The starting design is an 87-residue helical minibinder that lays its second and third helices against a largely loop-built surface of its target, a CDGSH iron-sulfur domain-containing protein from a Chloroflexota bacterium.

Target sequence: MAEITINANGPILISTEGLSLKANDGSTIPNPKGSMAALCRCGQSDMKPFCDGSHKACGFEHNPSTA

Starting binder sequence: SLERRIRAKKREAKRLARRIIRLIENEIREAKRSGKASPETIRRLERKLRSGNVMLKYVGWASSLEGVEFVRQKLIALLAKFRALIN

The predicted pose of the binder on its target:
């Protein structure tokens, strides 16, 4: 089962067993971690689309909690 | 043999990652010692170092030729960005 978590102030975490990442032209984006992906939300990663920790350095702020 | 090819490609990518990390670490050390670099430049170098260390972890996690090659290309791009940052 696929699960997506939106980290506070950080990446989208996808447990993607059995899923593939596709670019808008249909090409497959290799996922180095296999069944796990951390996707950039801050826009500053040097390894887009994957998180490289830049969100911490740039002070990215977004808390997705609805509580 | 596929496993052997993956291992060999990972070794090469890890060597590249470690070399880039060492180069950035040396530059940060020299920039701090000399006092000539602005605090902003040092912060930018530290961000590149963080990125390089994360990329090294990704090489370790990779289990396919395509996955390793993806990270290897990002390492090459990181090196180019590092060089542009320091001239």
């Amino acid at each position: 089962m696929a699960e997506i978590t939106i980290n506070a102030n950080g990446p989208i975490l996808i447990s993607t067993e059995g899923l593939s990442l596709k670019a808008n032209d249909g090409s497959t984006i290799p996922n180095p971690k296999g069944s796990m992906a951390a996707l950039c939300r801050c826009g500053q990663s040097d390894m887009k689309p994957f998180c490289d920790g830049s969100h911490k350095a740039c002070g990215f702020e977004h808390n997705p909690s609805t509580a | 043999s596929l496993e052997r090819r993956i291992r060999a490609k990972k070794r090469e990518a890890k060597r590249l990652a470690r070399r880039i990390i060492r180069l950035i670490e040396n530059e940060i050390r020299e920039a701090k010692r000399s006092g000539k670099a602005s605090p902003e430049t040092i912060r930018r170098l530290e961000r590149k170092l963080r990125s390089g260390n994360v990329m090294l972890k990704y090489v370790g996690w990779a289990s396919s030729l395509e996955g390793v090659e993806f990270v290897r290309q990002k390492l090459i791009a990181l090196l180019a960005k590092f060089r542009a940052l320091i001239n």

From the binder's second helix, Arg47 rests on target Ala57, Lys48 forms a salt bridge with target Asp46, and Ser51 hydrogen-bonds to target Asp52, while Met55 and Tyr58 cover target Met47. From the third helix, Phe70 meets target Pro30, Pro32 and Phe50, Lys74 hydrogen-bonds to the backbone of the target's own Lys48, and Lys81 pairs with target Asp46. All structures and binding outcomes here are computational predictions, and none has been measured.

Each candidate is built from the working design, the best so far, and compared with it. Replacements always refer to the binder.

The first candidate combines G67F with L85I, and the modelled interaction gets stronger. Gly67, in the binder's third helix, only grazes target Pro30 and Pro32, whereas phenylalanine lies against both and also reaches target Asn31 and Phe50. Proline rings and aromatic side chains offer good nonpolar surfaces for a phenyl ring. Binder position 85 makes no lasting contact, so Phe67 is the likelier contributor, though it is not tested alone. Both replacements are carried forward.

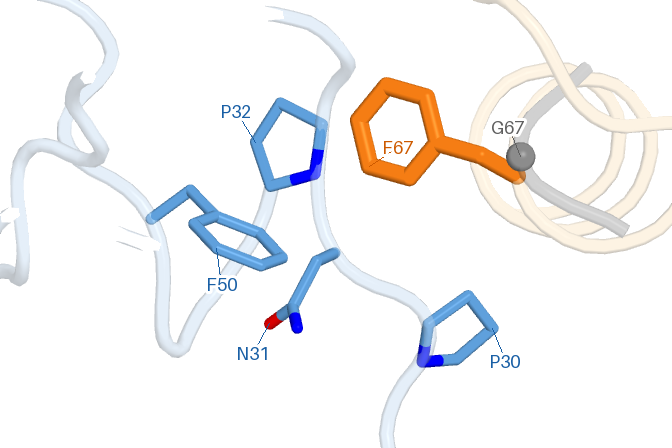
G67F is shown with the old residue in gray, the new side chain in orange, and target Pro30, Asn31, Pro32 and Phe50 in blue. Each close-up shows one of several predicted models, with close polar atoms joined by dashes; the text goes by what most predictions agree on, which may be fewer bonds.

With V54M and M55F in the second helix, the next candidate scores below the working design. Binder position 54 still touches target Asp52, and position 55 still touches target Asp46 and Met47. The larger side chains find no new partners, and the unchanged contacts do not explain the decline. Neither is kept.

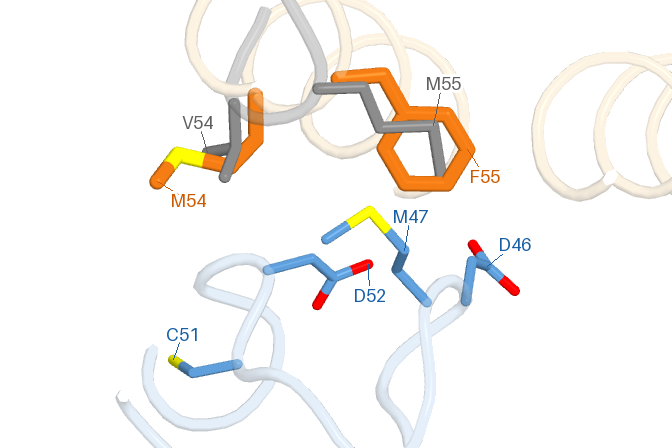
V54M and M55F are shown with target Asp46, Met47, Cys51 and Asp52.

L23E and W61E together leave the modelled interaction essentially unchanged. Binder position 23, in the first helix, has no lasting target contact, and position 61 only brushes target Lys33 as either tryptophan or glutamate. The added acid forms no salt bridge with that lysine, and the working design stays as it is.

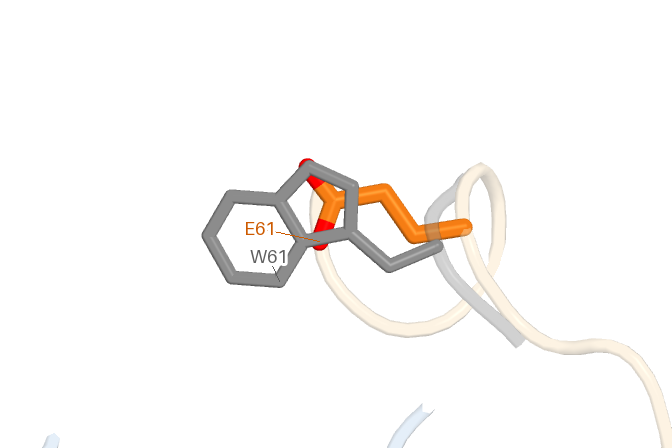
W61E is shown with no target residue near enough to be drawn.

A candidate carrying F70I and V71I in the third helix scores far below the working design. It cannot be placed reliably on the target, so its contacts are unknown. Beforehand, binder Phe70 lies against target Pro30 and Phe50, while Val71 hardly reaches target Met47. Losing the ring is a plausible cause, although extra bulk at position 71 may also matter. Both are discarded.

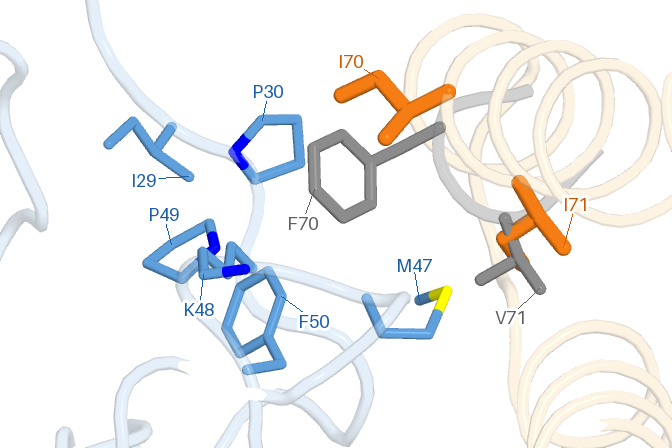
F70I and V71I are shown with target residues including Pro30, Met47 and Phe50.

When R7A is paired with V54A, the modelled interaction gets stronger. Binder position 7, in the first helix, has no lasting contact in either form. Ala54 keeps valine's contact with target Asp52; elsewhere, binder Tyr58 gains target Phe50 and binder Leu78 loses target Asp46. Alanine favors helices and may let this one settle more comfortably, but the two effects cannot be separated. Both alanines join the working design.

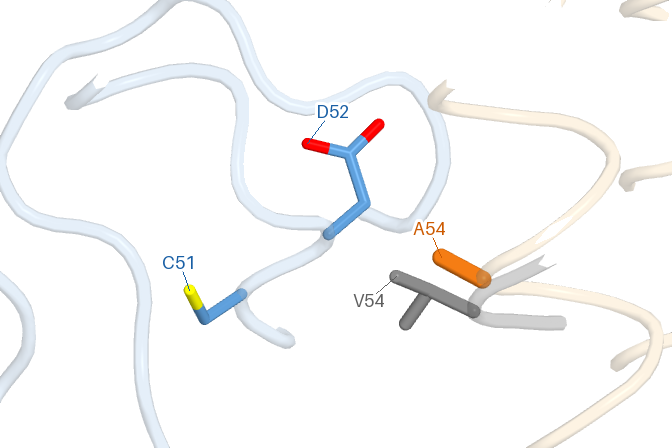
V54A is shown beside target Cys51 and Asp52.

S51K with M55F makes the modelled interaction much weaker. Binder Ser51 hydrogen-bonds to target Asp46 and Asp52 in the working design. Lysine forms salt bridges with both and a hydrogen bond to target Ser54, while binder Phe55 keeps methionine's partners. However, binder Arg47 loses its bond to the target Ala57 backbone and its contact with target Cys58. A longer side chain may win attractive charge pairs at the expense of its neighbors' fit. The candidate is set aside.

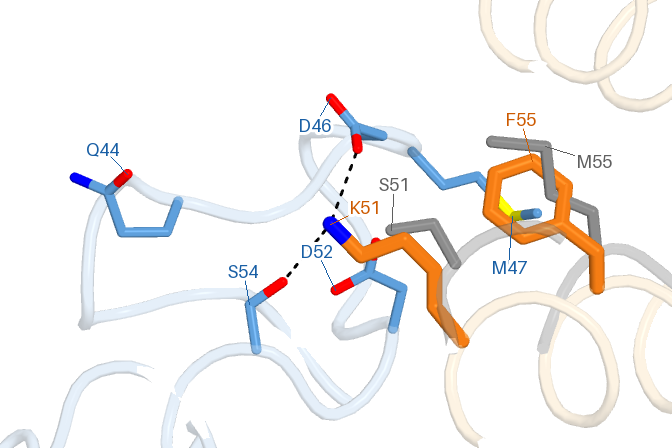
S51K and M55F are shown with target Gln44, Asp46, Met47, Asp52 and Ser54.

The pairing of F67H and V71M scores below the working design. Histidine stays against target Pro30, Asn31 and Pro32 and adds a hydrogen bond to the Asn31 backbone, but it no longer reaches target Phe50. Binder position 71 trades target Met47 for Pro32. The new polar bond may not repay the lost nonpolar contacts, and neither replacement is retained.

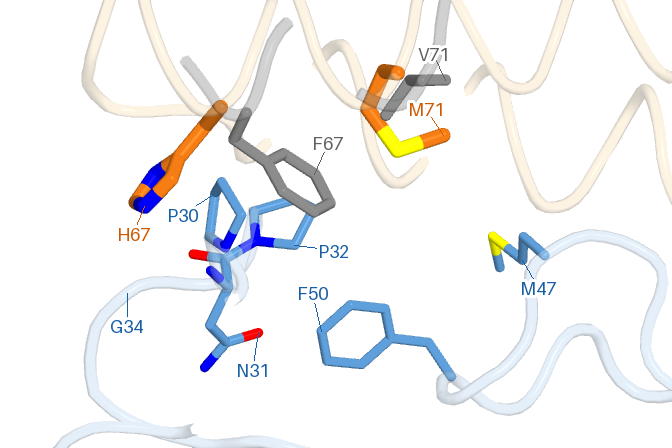
F67H and V71M are shown with target residues including Pro30, Asn31, Pro32, Met47 and Phe50.

Combining M55I with F67G gives a candidate roughly level with the working design. Isoleucine keeps contact with target Asp46 and Met47, while glycine gives up most of the ring's coverage. Binder Tyr58, Phe70 and Val71 pick up target Lys33, Ile29 and Pro32, respectively, which may compensate. Phe67 is thus dispensable in this combination, but the working design keeps it, along with Met55.

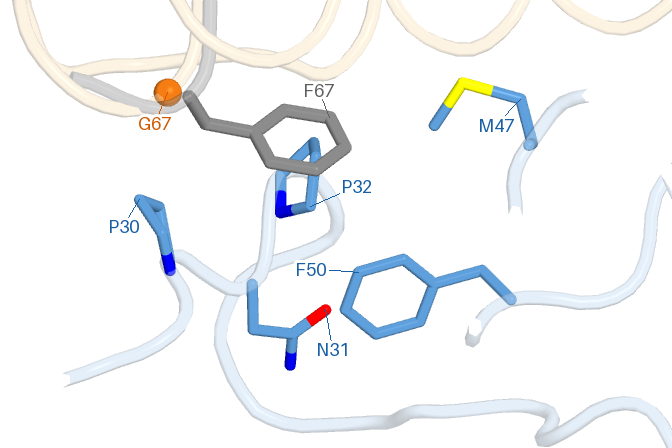
F67G is shown with target Pro30, Asn31, Pro32, Met47 and Phe50.

Under K48L and F67L, the modelled interaction weakens sharply. Leucine at binder position 48 cannot form the salt bridge with target Asp46, and leucine at 67 keeps the target's prolines but misses Asn31 and Phe50. Binder Arg47 also loses its hydrogen bond to target Ala57. Both the polar and the nonpolar parts of the interface give up contacts, so either could be responsible. The pair is dropped.

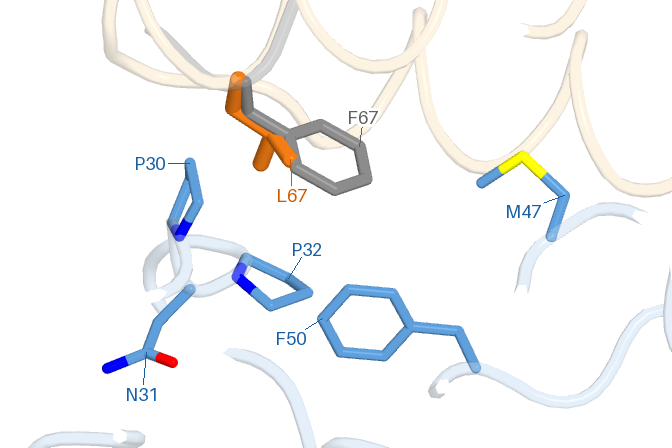
F67L is shown with target Pro30, Asn31, Pro32, Met47 and Phe50.

The candidate with W61D and S63E scores above the working design. Aspartate gives up most of the contact that binder Trp61 now makes with target Lys33, while Glu63, in the loop between the second and third helices, comes to rest against that lysine. Acidic groups near a positive side chain may be favorable, although no salt bridge appears and the earlier candidate containing W61E brings no gain. Both replacements are adopted.

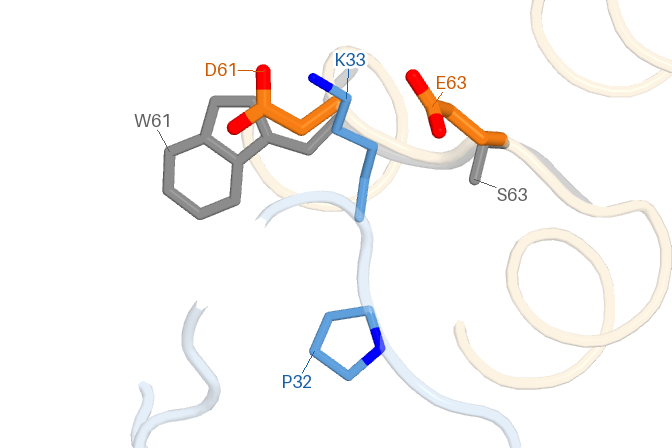
W61D and S63E are shown near target Pro32 and Lys33.

F70V and K74E together leave the modelled interaction far weaker. Valine holds on to target Pro30 but falls short of Met47 and Phe50, which the phenyl ring reaches. Glutamate still touches target Met47, but cannot donate lysine's hydrogen bond to the backbone of target Lys48. Either loss could loosen the binder's third helix, and neither replacement is kept.

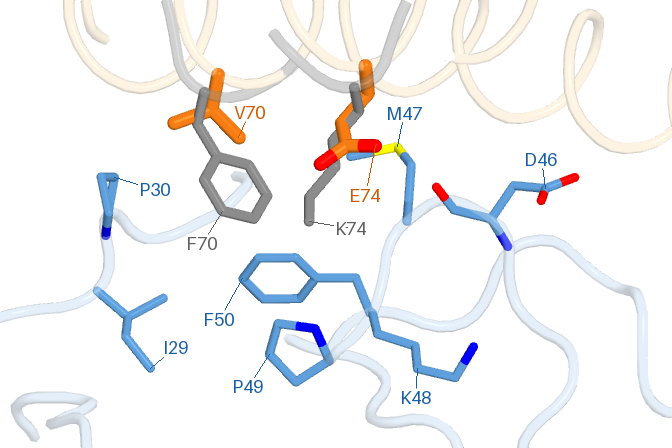
F70V and K74E are shown with target residues including Pro30, Met47, Lys48 and Phe50.

Introducing S51Y alongside L78R puts the candidate far below the working design, with no dependable bound arrangement. Binder Ser51 and Leu78 both adjoin target Asp46 beforehand. Tyrosine may be too large to reproduce serine's hydrogen bonds, and arginine may disturb the same region despite its complementary charge. The working design is unchanged.

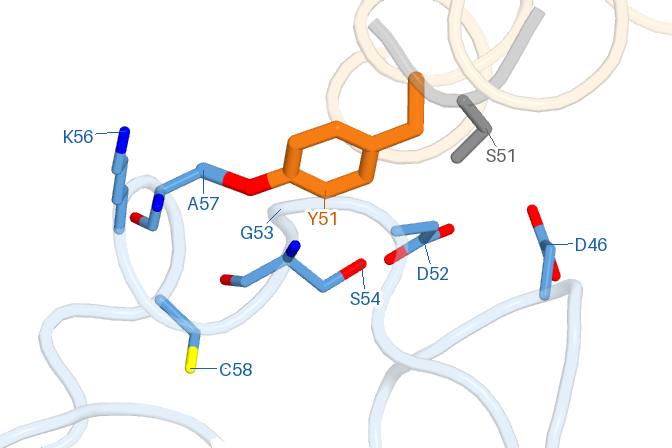
S51Y is shown with target residues including Asp46, Asp52, Ser54 and Ala57.

With S51R and F67L, the modelled interaction gets much weaker. Again the binder's placement is too uncertain for new contacts to be read. The candidate removes both the serine that bonds to target Asp46 and Asp52 and the ring that reaches target Phe50. Offering the aspartates a positive charge apparently does not make up for this, and the pair is rejected.

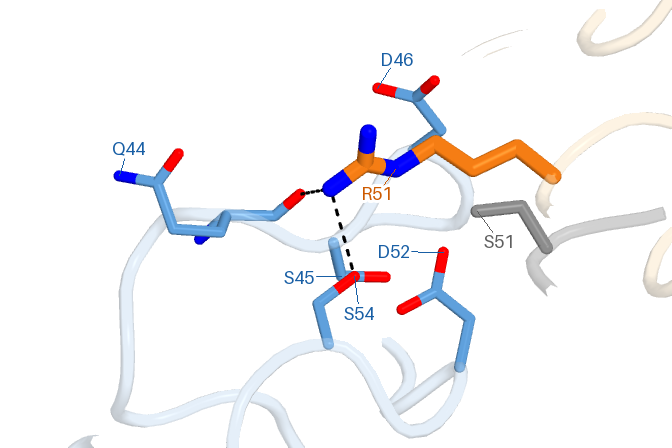
S51R is shown with target Gln44, Ser45, Asp46, Asp52 and Ser54.

K48N plus F67M scores about the same as the working design. Asparagine loses the salt bridge to target Asp46, while methionine retains target Pro30, Pro32 and Phe50. Binder Tyr58 gains target Phe50, and binder Val71 gains target Met47. Set against the K48L and F67L candidate, this suggests that the salt bridge can be spared when the nonpolar patch stays covered. Neither replacement is taken up.

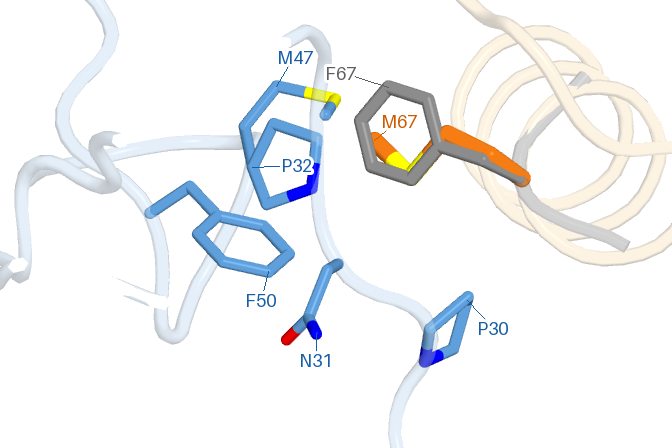
F67M is shown with target Pro30, Asn31, Pro32, Met47 and Phe50.

E63S and F67G restore two starting residues, and the modelled interaction becomes much weaker. Serine loses the contact with target Lys33, and glycine only skims target Pro30 and Pro32. Binder Tyr58 and Val71 gain contacts on this loop, apparently to little avail. Since F67G is tolerated alongside M55I in an earlier working design, its cost seems to depend on the surrounding residues. Glu63 and Phe67 remain.

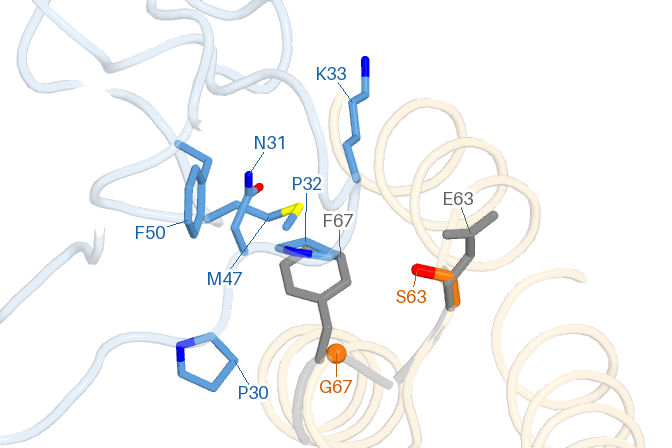
E63S and F67G are shown with target residues including Pro30, Pro32, Lys33 and Phe50.

A candidate bearing S51M and E66H scores far below the working design and yields no trustworthy placement. Methionine lacks the hydroxyl that bonds to target Asp46 and Asp52, and histidine replaces a third-helix glutamate that rests on target Pro30. The result fits a preference for a small polar residue at binder position 51, without isolating it. Neither is carried forward.

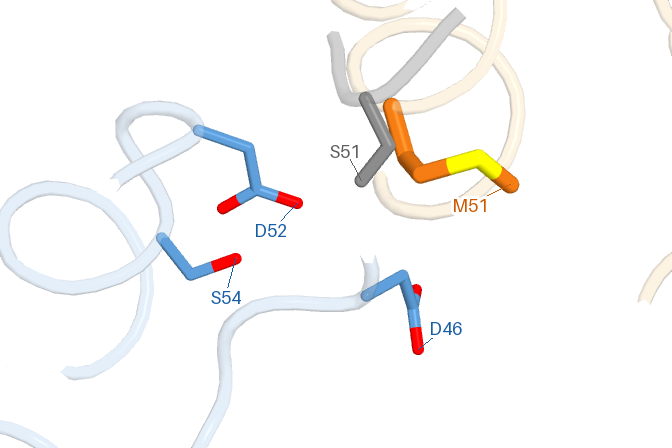
S51M is shown with target Asp46, Asp52 and Ser54.

When R47K accompanies F67I, the modelled interaction weakens greatly. Lysine leaves arginine's site at target Ala57 and Cys58 for target Gln44, Asp46 and Ser54, so conserving charge does not conserve contacts. Isoleucine touches only target Pro32, and binder Glu63 loses target Lys33. The new polar bonds seem not to offset these losses, and the candidate is set aside.

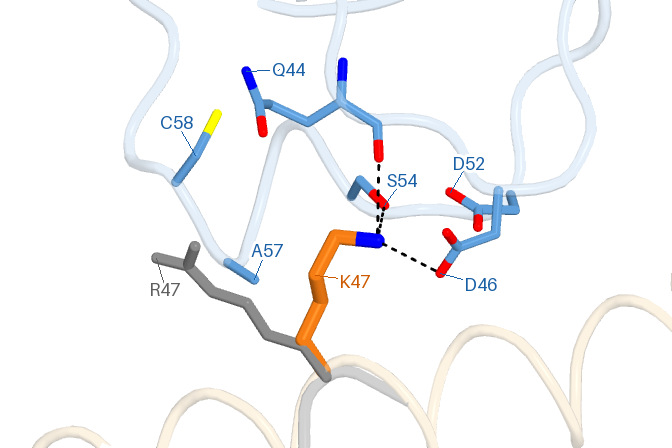
R47K is shown with target Gln44, Asp46, Asp52, Ser54, Ala57 and Cys58.

The best design overall carries R7A, V54A, W61D, S63E, G67F and L85I, and its modelled interaction is much stronger than that of the starting design.

Final binder sequence: SLERRIAAKKREAKRLARRIIRLIENEIREAKRSGKASPETIRRLERKLRSGNAMLKYVGDAESLEFVEFVRQKLIALLAKFRAIIN

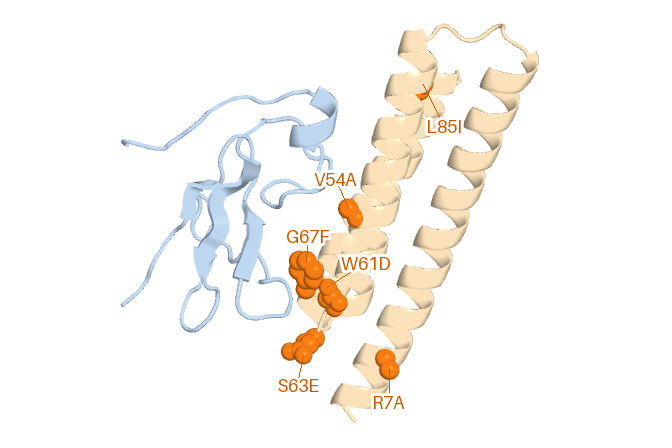
The final complex is shown with the target in pale blue, the binder in pale orange, and side chains that differ from the start as orange spheres.

Against this target, the predictions favor broad nonpolar coverage of Pro30, Pro32, Met47 and Phe50, supplied by binder Met55, Tyr58, Phe67 and Phe70. Position 67 does well with phenylalanine and appears to accept methionine, both of which reach target Phe50. Candidates with histidine, leucine or isoleucine there score lower, and glycine holds level in only one setting. Those with a shorter, branched side chain at position 70 fare much worse.

At target Asp46 and Asp52, the predictions favor a small hydrogen-bonding residue, binder Ser51, with a compact Ala54 nearby and binder Lys48 and Lys81 supplying salt bridges, though the former can be spared. They also favor keeping binder Arg47 and Lys74, which bond to the target backbone, and placing acidic residues at binder positions 61 and 63 near target Lys33. They argue against enlarging Ser51, even to add a complementary charge, and against phenylalanine at binder position 55. Because the replacements come in pairs, these preferences are inferences, firmest where several candidates agree.